Researcher: Which surface does the antibody cover on this Actinomycetes zinc finger protein?

Modeller: A lysine- and arginine-rich loop, with neighbouring strand and helix faces. Every structure and binding effect here comes from computation, not measurement.

Researcher: The target is: MGSQRSLLKSLTAGVAGKKHYCKGNKRHVLLKGDRILVIKIERDSFHYCLDCGLKFIATARKDLAALETDLLATP

The starting Fv, numbered sequentially along each chain, is: VH: EVQLVESGGGLVQPGGSLRLSCATSGFTFSKYEMSWVRQPPGKALEWLGFIRPERYGDTTEYSASVKGRFSISRDNSQSILYLQMNTLRAEDSATYYCARDNPGPHDNDYWGQGTSVTVSS VL: DIVMTQSPSSLAVSAGEKVTMSCKSSQSFLEYGLGFLDIAWYQQKPGQSPKLLIYWADDRASGVPDRFTGSGSGTDFTLTINGVQAEDLAVYYCKQDDLLATFGGGTKLELK

Co-folded model of the target and the binder:
């Protein structure tokens, strides 16, 4: 068995169950059935609209690529 | 080709009213939020408010500077955005722009060329 | 409303120089440490309507040259022009939005 640790803790793709607002920007409405990114921290869940969720993912890919480069660099 | 064209500007007395129109084409108007922004001569841009897409009920939000005096509405069948301005003051004198200025990925902003409003005795 | 403070109010540089301008928000929209400010940068050339350069702090809009770079986080944001050209003569505005939006006061770029 390999490592059971993941850098992706408490992140899931989901579907909005009711009308509410994106945590990234209250201008962004979430309607029942809309795709969302769910981030769980402690007892709380934070919901992000598709566009904000994709921005988080794009930023994370960039950060992981930079981290990998740093890890491979000679000290 | 996305186009936005403002009209309805002009000279108006203080305390008066004026309705601006923004005729749009080249996109599915009802799916987009739309904004109004103004710029007094030689001064900075000032965001005034926005109207949500039809899917969200055409709801509106306003800056504190115009809330209660200005009203944004849309005609989704005609693809026209409106700004109703009431109780006009000298400081409302500006060029008024309509905009689709909140693009998602693979999209751009679009602004009209503006219409001038002068509030003067 | 959130106040956006831009600095400097104006600057003059020679063509080919690197330009950096600042935009600071009066507060972050933070709840549980996960909120963010949607920061955009706009260019307005003399006699023209504004044009989007940067959205979401560091994403270039379609057709914007590589010399324009947005950066920053928290309350401090920067627009950099790496190798200013004559056509970059303009006023630059930052904007934040959440429920409501606010423009900064602008930075006027002039060429010597």
């Amino acid at each position: 068995m390999g490592s059971q640790r993941s850098l992706l803790k408490s992140l899931t793709a989901g579907v909005a169950g009711k009308k509410h607002y994106c945590k990234g920007n209250k201008r962004h409405v979430l309607l029942k059935g809309d795709r969302i990114l769910v981030i769980k921290i402690e007892r709380d869940s934070f919901h992000y609209c598709l566009d904000c969720g994709l921005k988080f993912i794009a930023t994370a890919r960039k950060d992981l690529a930079a981290l990998e480069t740093d890890l491979l660099a000679t000290p | 080709e996305v186009q936005l064209v403002e009209s309805g500007g002009g000279l108006v007395q203080p305390g008066g009213s004026l309705r601006l129109s923004c005729a749009t084409s080249g996109f599915t108007f009802s799916k987009y939020e739309m904004s109004w922004v103004r710029q007094p001569p030689g001064k900075a841009l000032e965001w005034l408010g926005f109207i949500r897409p039809e899917r969200y009920g055409d709801t509106t939000e306003y800056s504190a500077s115009v809330k209660g005096r200005f009203s944004i509405s849309r005609d989704n069948s005609q693809s026209i955005l409106y700004l109703q301005m009431n109780t006009l003051r000298a400081e409302d004198s500006a060029t008024y722009y309509c905009a689709r200025d909140n693009p998602g990925p693979h999209d751009n902003d679009y602004w009209g060329q503006g219409t001038s409003v002068t509030v003067s005795s | 409303d959130i106040v956006m403070t831009q600095s400097p109010s104006s600057l003059a540089v020679s063509a080919g120089e690197k330009v950096t301008m600042s935009c600071k928000s009066s507060q972050s929209f933070l709840e549980y440490g996960l909120g963010f400010l949607d920061i955009a940068w706009y260019q307005q050339k003399p006699g023209q309507s504004p044009k989007l350069l940067i959205y979401w702090a560091d994403d270039r809009a379609s057709g914007v040259p590589d010399r324009f770079t947005g950066s920053g986080s928290g309350t401090d944001f920067t627009l950099t022009i790496n190798g200013v050209q004559a056509e970059d003569l303009a006023v630059y505005y930052c904007k934040q939005d959440d429920l409501l939006a606010t423009f900064g006061g602008g930075t006027k770029l002039e060429l010597k």

What does trial 1, VL F29Y and L34H, do?

Modeller: Computed binding holds level, so the start remains the running best. In CDR-L1, position 29 makes no steady contact either way. Leu34 lies against target Ile39 and Ile41 and hydrogen-bonds to Tyr48, whereas histidine only grazes Lys23. VL Glu31 also loses its salt bridge. The contacts don't explain the tie.

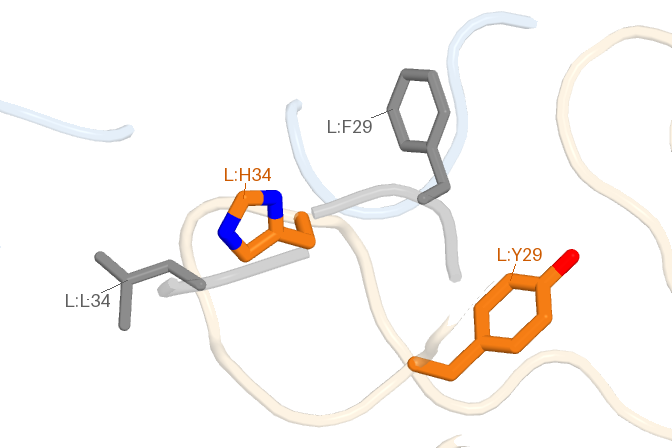
VL L34H and F29Y, old side chains gray and new orange, with no target residue (blue elsewhere) close enough to draw. These views use one predicted model apiece and draw its polar contacts as dashes; the text counts only contacts that most of the models share.

Researcher: Trial 2 is VH K31D with VL D98N.

Modeller: A predicted gain, and both carry forward. VH position 31 stays off the target. In CDR-L3, Asn98 keeps the hydrogen bond to target Lys26's backbone but drops that to Arg27. VH Asp101 gains a salt bridge to Arg27, and VL Asp97 and Leu99 add backbone bonds to the loop, perhaps outweighing VH Arg55's lost contacts.

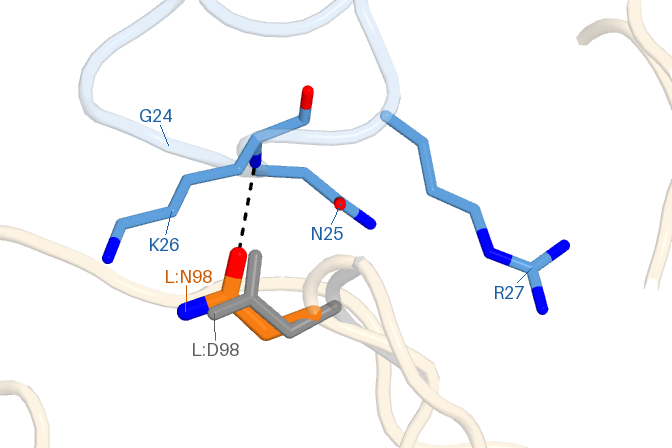
VL D98N beside target Asn25, Lys26 and Arg27.

Researcher: Trial 3: VH E33Q and F50E, with VL L99T?

Modeller: Computed binding goes down sharply, and no reliable pose emerges. All three original residues meet target Arg27, through a salt bridge, aromatic packing and a backbone bond respectively. Disturbing its surroundings plausibly costs an anchor.

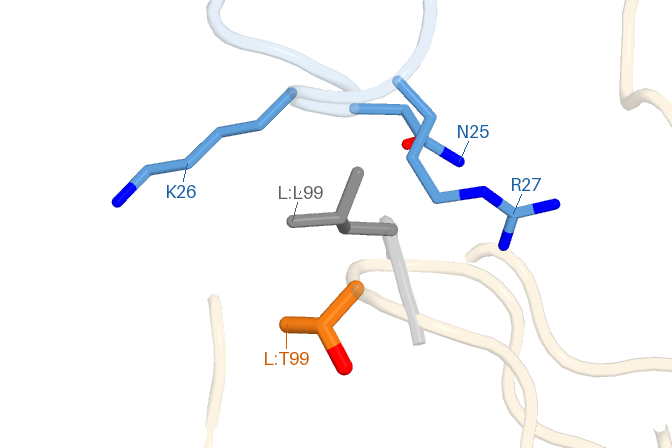
VL L99T beside target Asn25, Lys26 and Arg27.

Researcher: Trial 4 combines VH Y56D with VL Y32L, N98E and A101E.

Modeller: A large predicted loss, with placement uncertain. VH Tyr56 had covered target Val29 and Leu31, and VL Tyr32 Ile41 and Phe46. Both rings go while acids arrive beside the basic loop, so no single cause stands out.

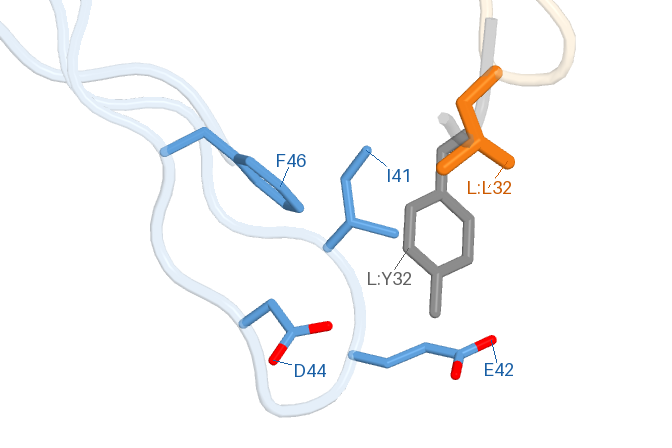
VL Y32L near target Ile41 and Phe46.

Researcher: And trial 5, VH R52F with VL Y32W?

Modeller: Computed binding goes down. In CDR-H2, phenylalanine touches target Arg27 and Val29 but cannot donate arginine's hydrogen bonds to the Lys26 and Arg27 backbone, a likely cost. VL Trp32 keeps Ile41 but loses Phe46.

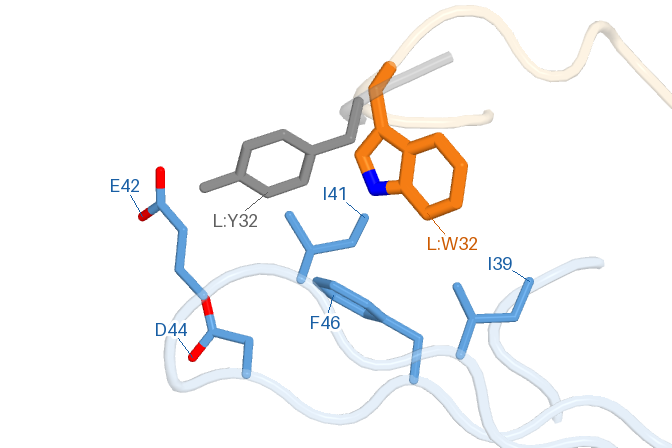
VL Y32W near target Ile39, Ile41 and Phe46.

Researcher: Trial 6 pairs VL G35V and N98K.

Modeller: The predicted loss is large, without a dependable pose. Gly35 sits just beside target Tyr48 and Phe56, where valine may not fit. Lys98 would bring positive charge toward target Lys26.

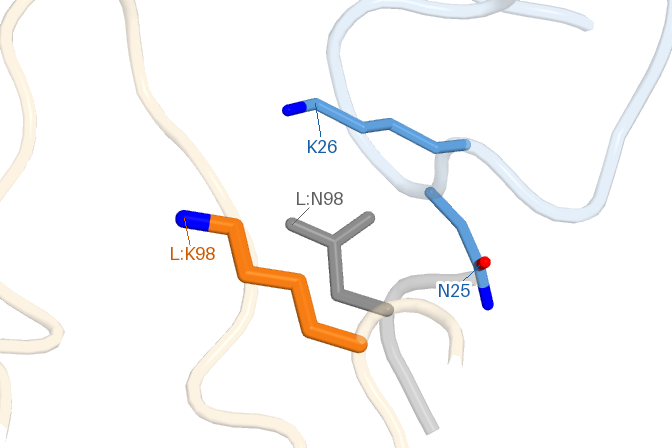
VL N98K beside target Asn25 and Lys26.

Researcher: What about trial 7, VH Y56D and H106S with VL Y32N and D38N?

Modeller: Computed binding goes up, giving a new running best. In CDR-H3, Ser106 and the Gly104 backbone now hydrogen-bond to target His28, and VH Arg55 regains its Asp34 salt bridge. VL Asn38 bonds to Gly24's backbone where aspartate bonded to Asn25. These polar links may offset VH Asp56 losing Leu31 and VL Asn32 leaving the target. Y56D alone therefore seems unlikely to explain trial 4.

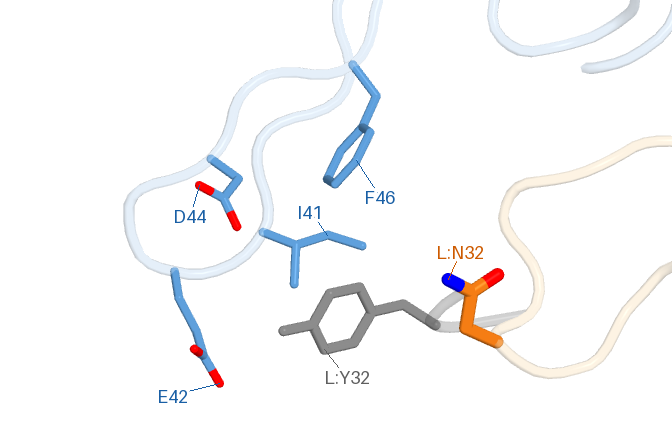
VL Y32N near target Ile41 and Phe46.

Researcher: Trial 8 is VH R52D, D101Q and G104Y, plus VL D97N.

Modeller: A steep predicted loss, and the pose is unresolved. VH Asp101 and VL Asp97 both formed salt bridges with target Arg27, and VH Arg52 bonded to its backbone. Neutralising those acids and reversing that charge probably dismantles the site.

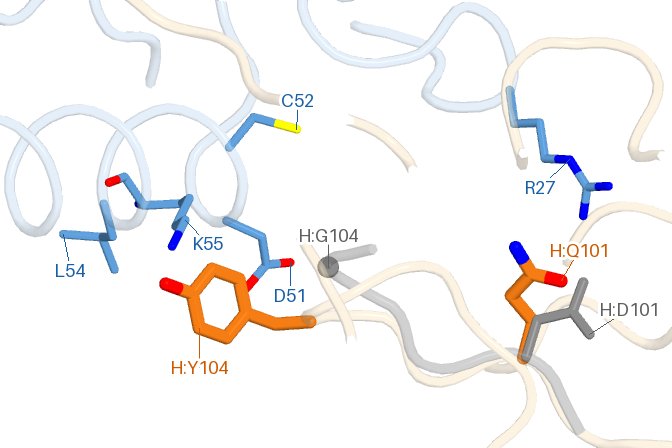
VH G104Y and D101Q, overlaid on the earlier pose, near target Arg27, Asp51 and Lys55.

Researcher: Trial 9: VH S35A with VL D58Y and N98R?

Modeller: Computed binding goes far down, leaving no trustworthy placement. VH Ser35 only brushed target Arg27, and VL Asp58 only brushed Lys55 and Lys62. Arg98 again puts a long, positive side chain by Lys26, which is suspect but untested alone.

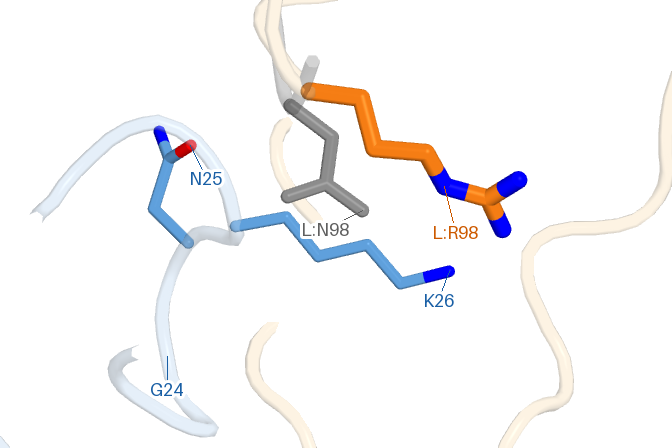
VL N98R beside target Gly24, Asn25 and Lys26.

Researcher: Trial 10 makes VL L34Y and N98G.

Modeller: That gives a predicted loss. Tyr34 retains target Ile41, Phe46 and Tyr48 but loses Lys23. Gly98 bonds to Arg27 through its backbone but gives up Lys26, and VL Asn38 loses Gly24. The loop appears less well held.

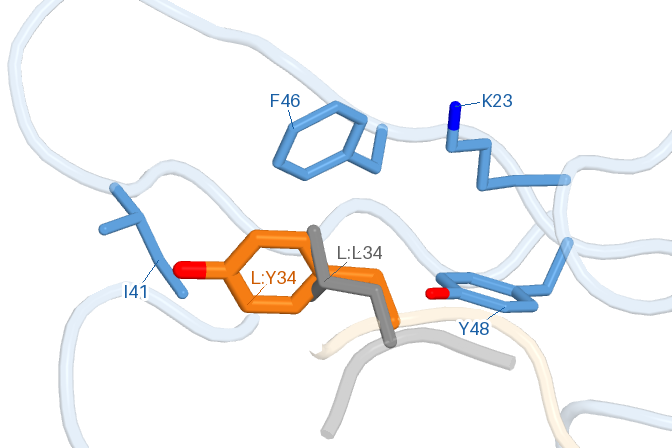
VL L34Y among target Lys23, Ile41, Phe46 and Tyr48.

Researcher: How about trial 11, VH G104R and P105S with VL F36I?

Modeller: A predicted gain, and all three are kept. VH Arg104 trades glycine's bond to target His28 for contact with Asp51, a charge that should suit arginine. VL Trp56 also reaches Asp51, while VH Ser105 stays marginal. VL Ile36 keeps Gly24 and Phe56 but sheds Tyr48, Cys52 and Lys55. None can be credited individually.

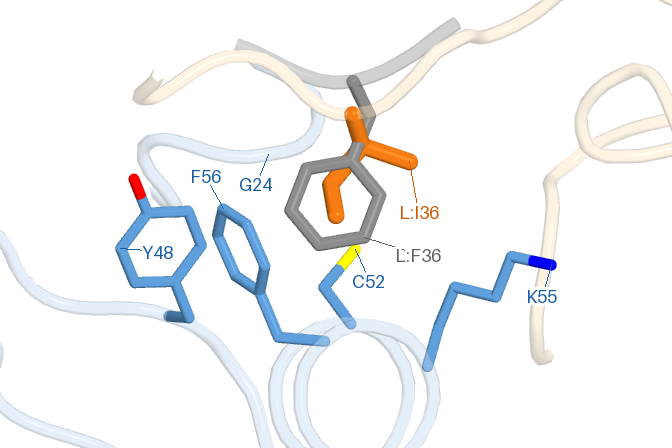
VL F36I near target Gly24, Tyr48 and Phe56.

Researcher: Trial 12 is VH D56N with VL I36L, D97G and N98S.

Modeller: Computed binding is about unchanged, so the running best stands. VH Asn56 still meets target Val29, and VL Leu36 adds Cys52 and Lys55. VL Gly97 and Ser98 hold Asn25 and Arg27 by backbone bonds, while VH Trp47 reaches Arg27. These may compensate for the lost side-chain bonds.

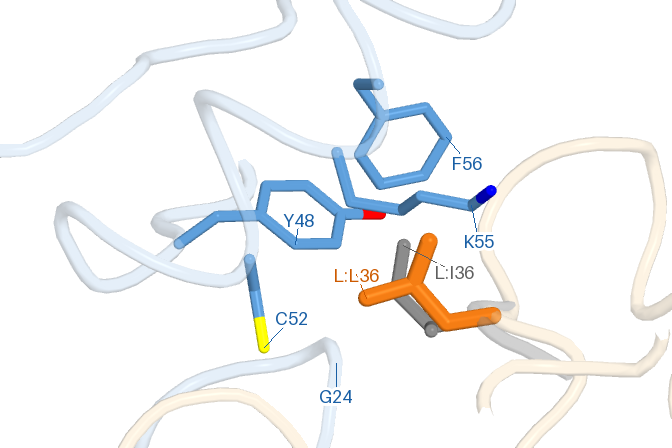
VL I36L near target Gly24, Cys52, Lys55 and Phe56.

Researcher: Trial 13: VH E33M, R55E and D56M, with VL L99D?

Modeller: Computed binding goes down a long way. VH Met33 touches target Arg27 but cannot pair with its charge, and VH Glu55 forfeits the Asp34 salt bridge, both likely costs. VH Met56 keeps Val29. VL Asp99 stops packing against Arg27, and VL Asn98 releases Lys26.

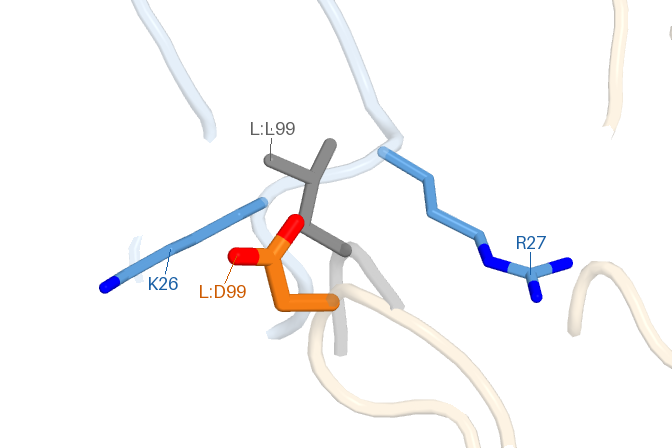
VL L99D beside target Lys26 and Arg27.

Researcher: Trial 14 combines VH S105N with VL D97E and N98L.

Modeller: The result is a predicted loss. VH position 105 remains peripheral. VL Glu97 gains a salt bridge to target Arg27 but loses Asn25, and Leu98 loses the bonds to Lys26 and Arg27. Added charge pairing apparently cannot replace those hydrogen bonds.

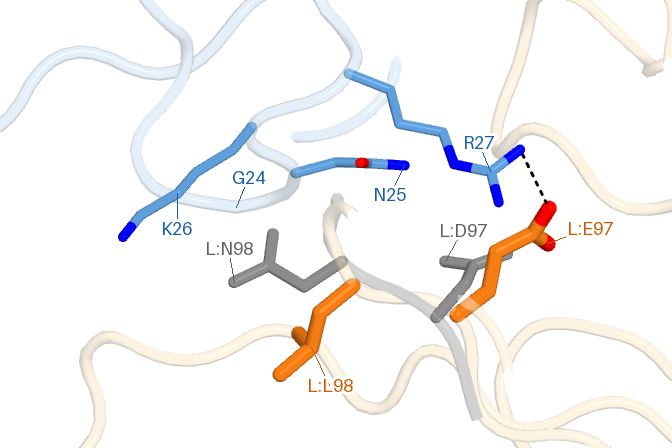
VL N98L and D97E beside target Asn25, Lys26 and Arg27.

Researcher: And trial 15, VH R52G, N102S and S106H?

Modeller: Down goes computed binding. His106 keeps the bond to target His28 and adds packing, while position 102 stays uninvolved. Gly52 abandons Lys26, Arg27 and Val29, the likeliest cause, consistent with the other Arg52 replacements.

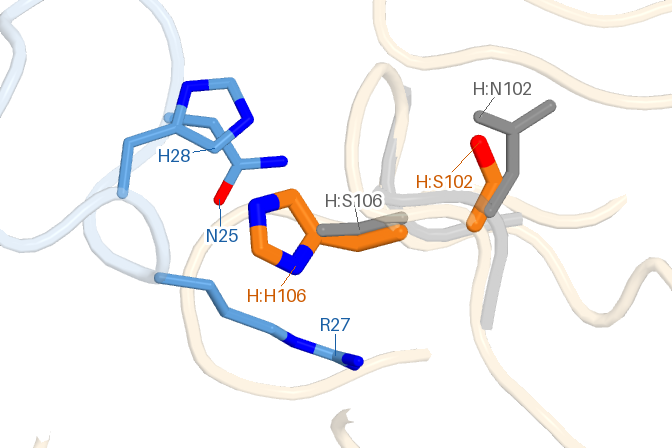
VH S106H and N102S near target Asn25, Arg27 and His28.

Researcher: Which design comes out best?

Modeller: Trial 11's, a large predicted gain over the start, with a moderately confident interface: VH: EVQLVESGGGLVQPGGSLRLSCATSGFTFSDYEMSWVRQPPGKALEWLGFIRPERDGDTTEYSASVKGRFSISRDNSQSILYLQMNTLRAEDSATYYCARDNPRSSDNDYWGQGTSVTVSS VL: DIVMTQSPSSLAVSAGEKVTMSCKSSQSFLENGLGILNIAWYQQKPGQSPKLLIYWADDRASGVPDRFTGSGSGTDFTLTINGVQAEDLAVYYCKQDNLLATFGGGTKLELK

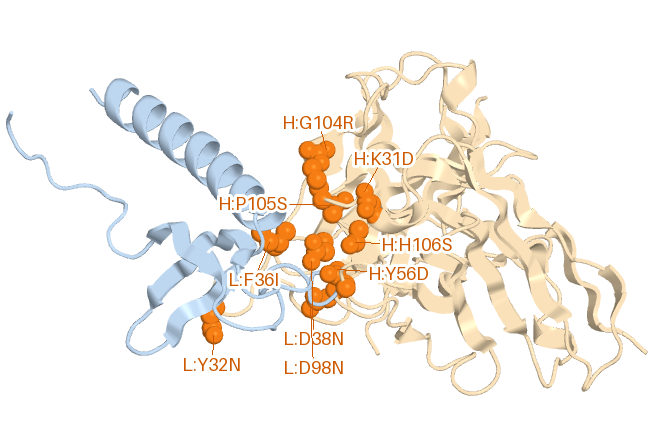
The final complex, target pale blue and binder pale orange, with changed side chains as orange spheres.

Researcher: What does this target want from a binder?

Modeller: The predictions favor surrounding target Arg27 with acids at VH 33 and 101 and an aromatic at VH 50. They favor VH Arg52 and a small polar residue at VL 98 along the loop backbone, with hydrogen bonders at VH 106 for His28 and VL 38 for Gly24.

Further out, they favor VH Arg55 facing Asp34, VH Arg104 near Asp51, aliphatic VL 34 and 36 against the hydrophobic strand and helix residues, and VL Asp58 and Asp59 facing Lys55. Avoid stripping the VH acids around Arg27, replacing VH Arg52, or putting long charged side chains at VL 98, though each warning rests on combined mutations.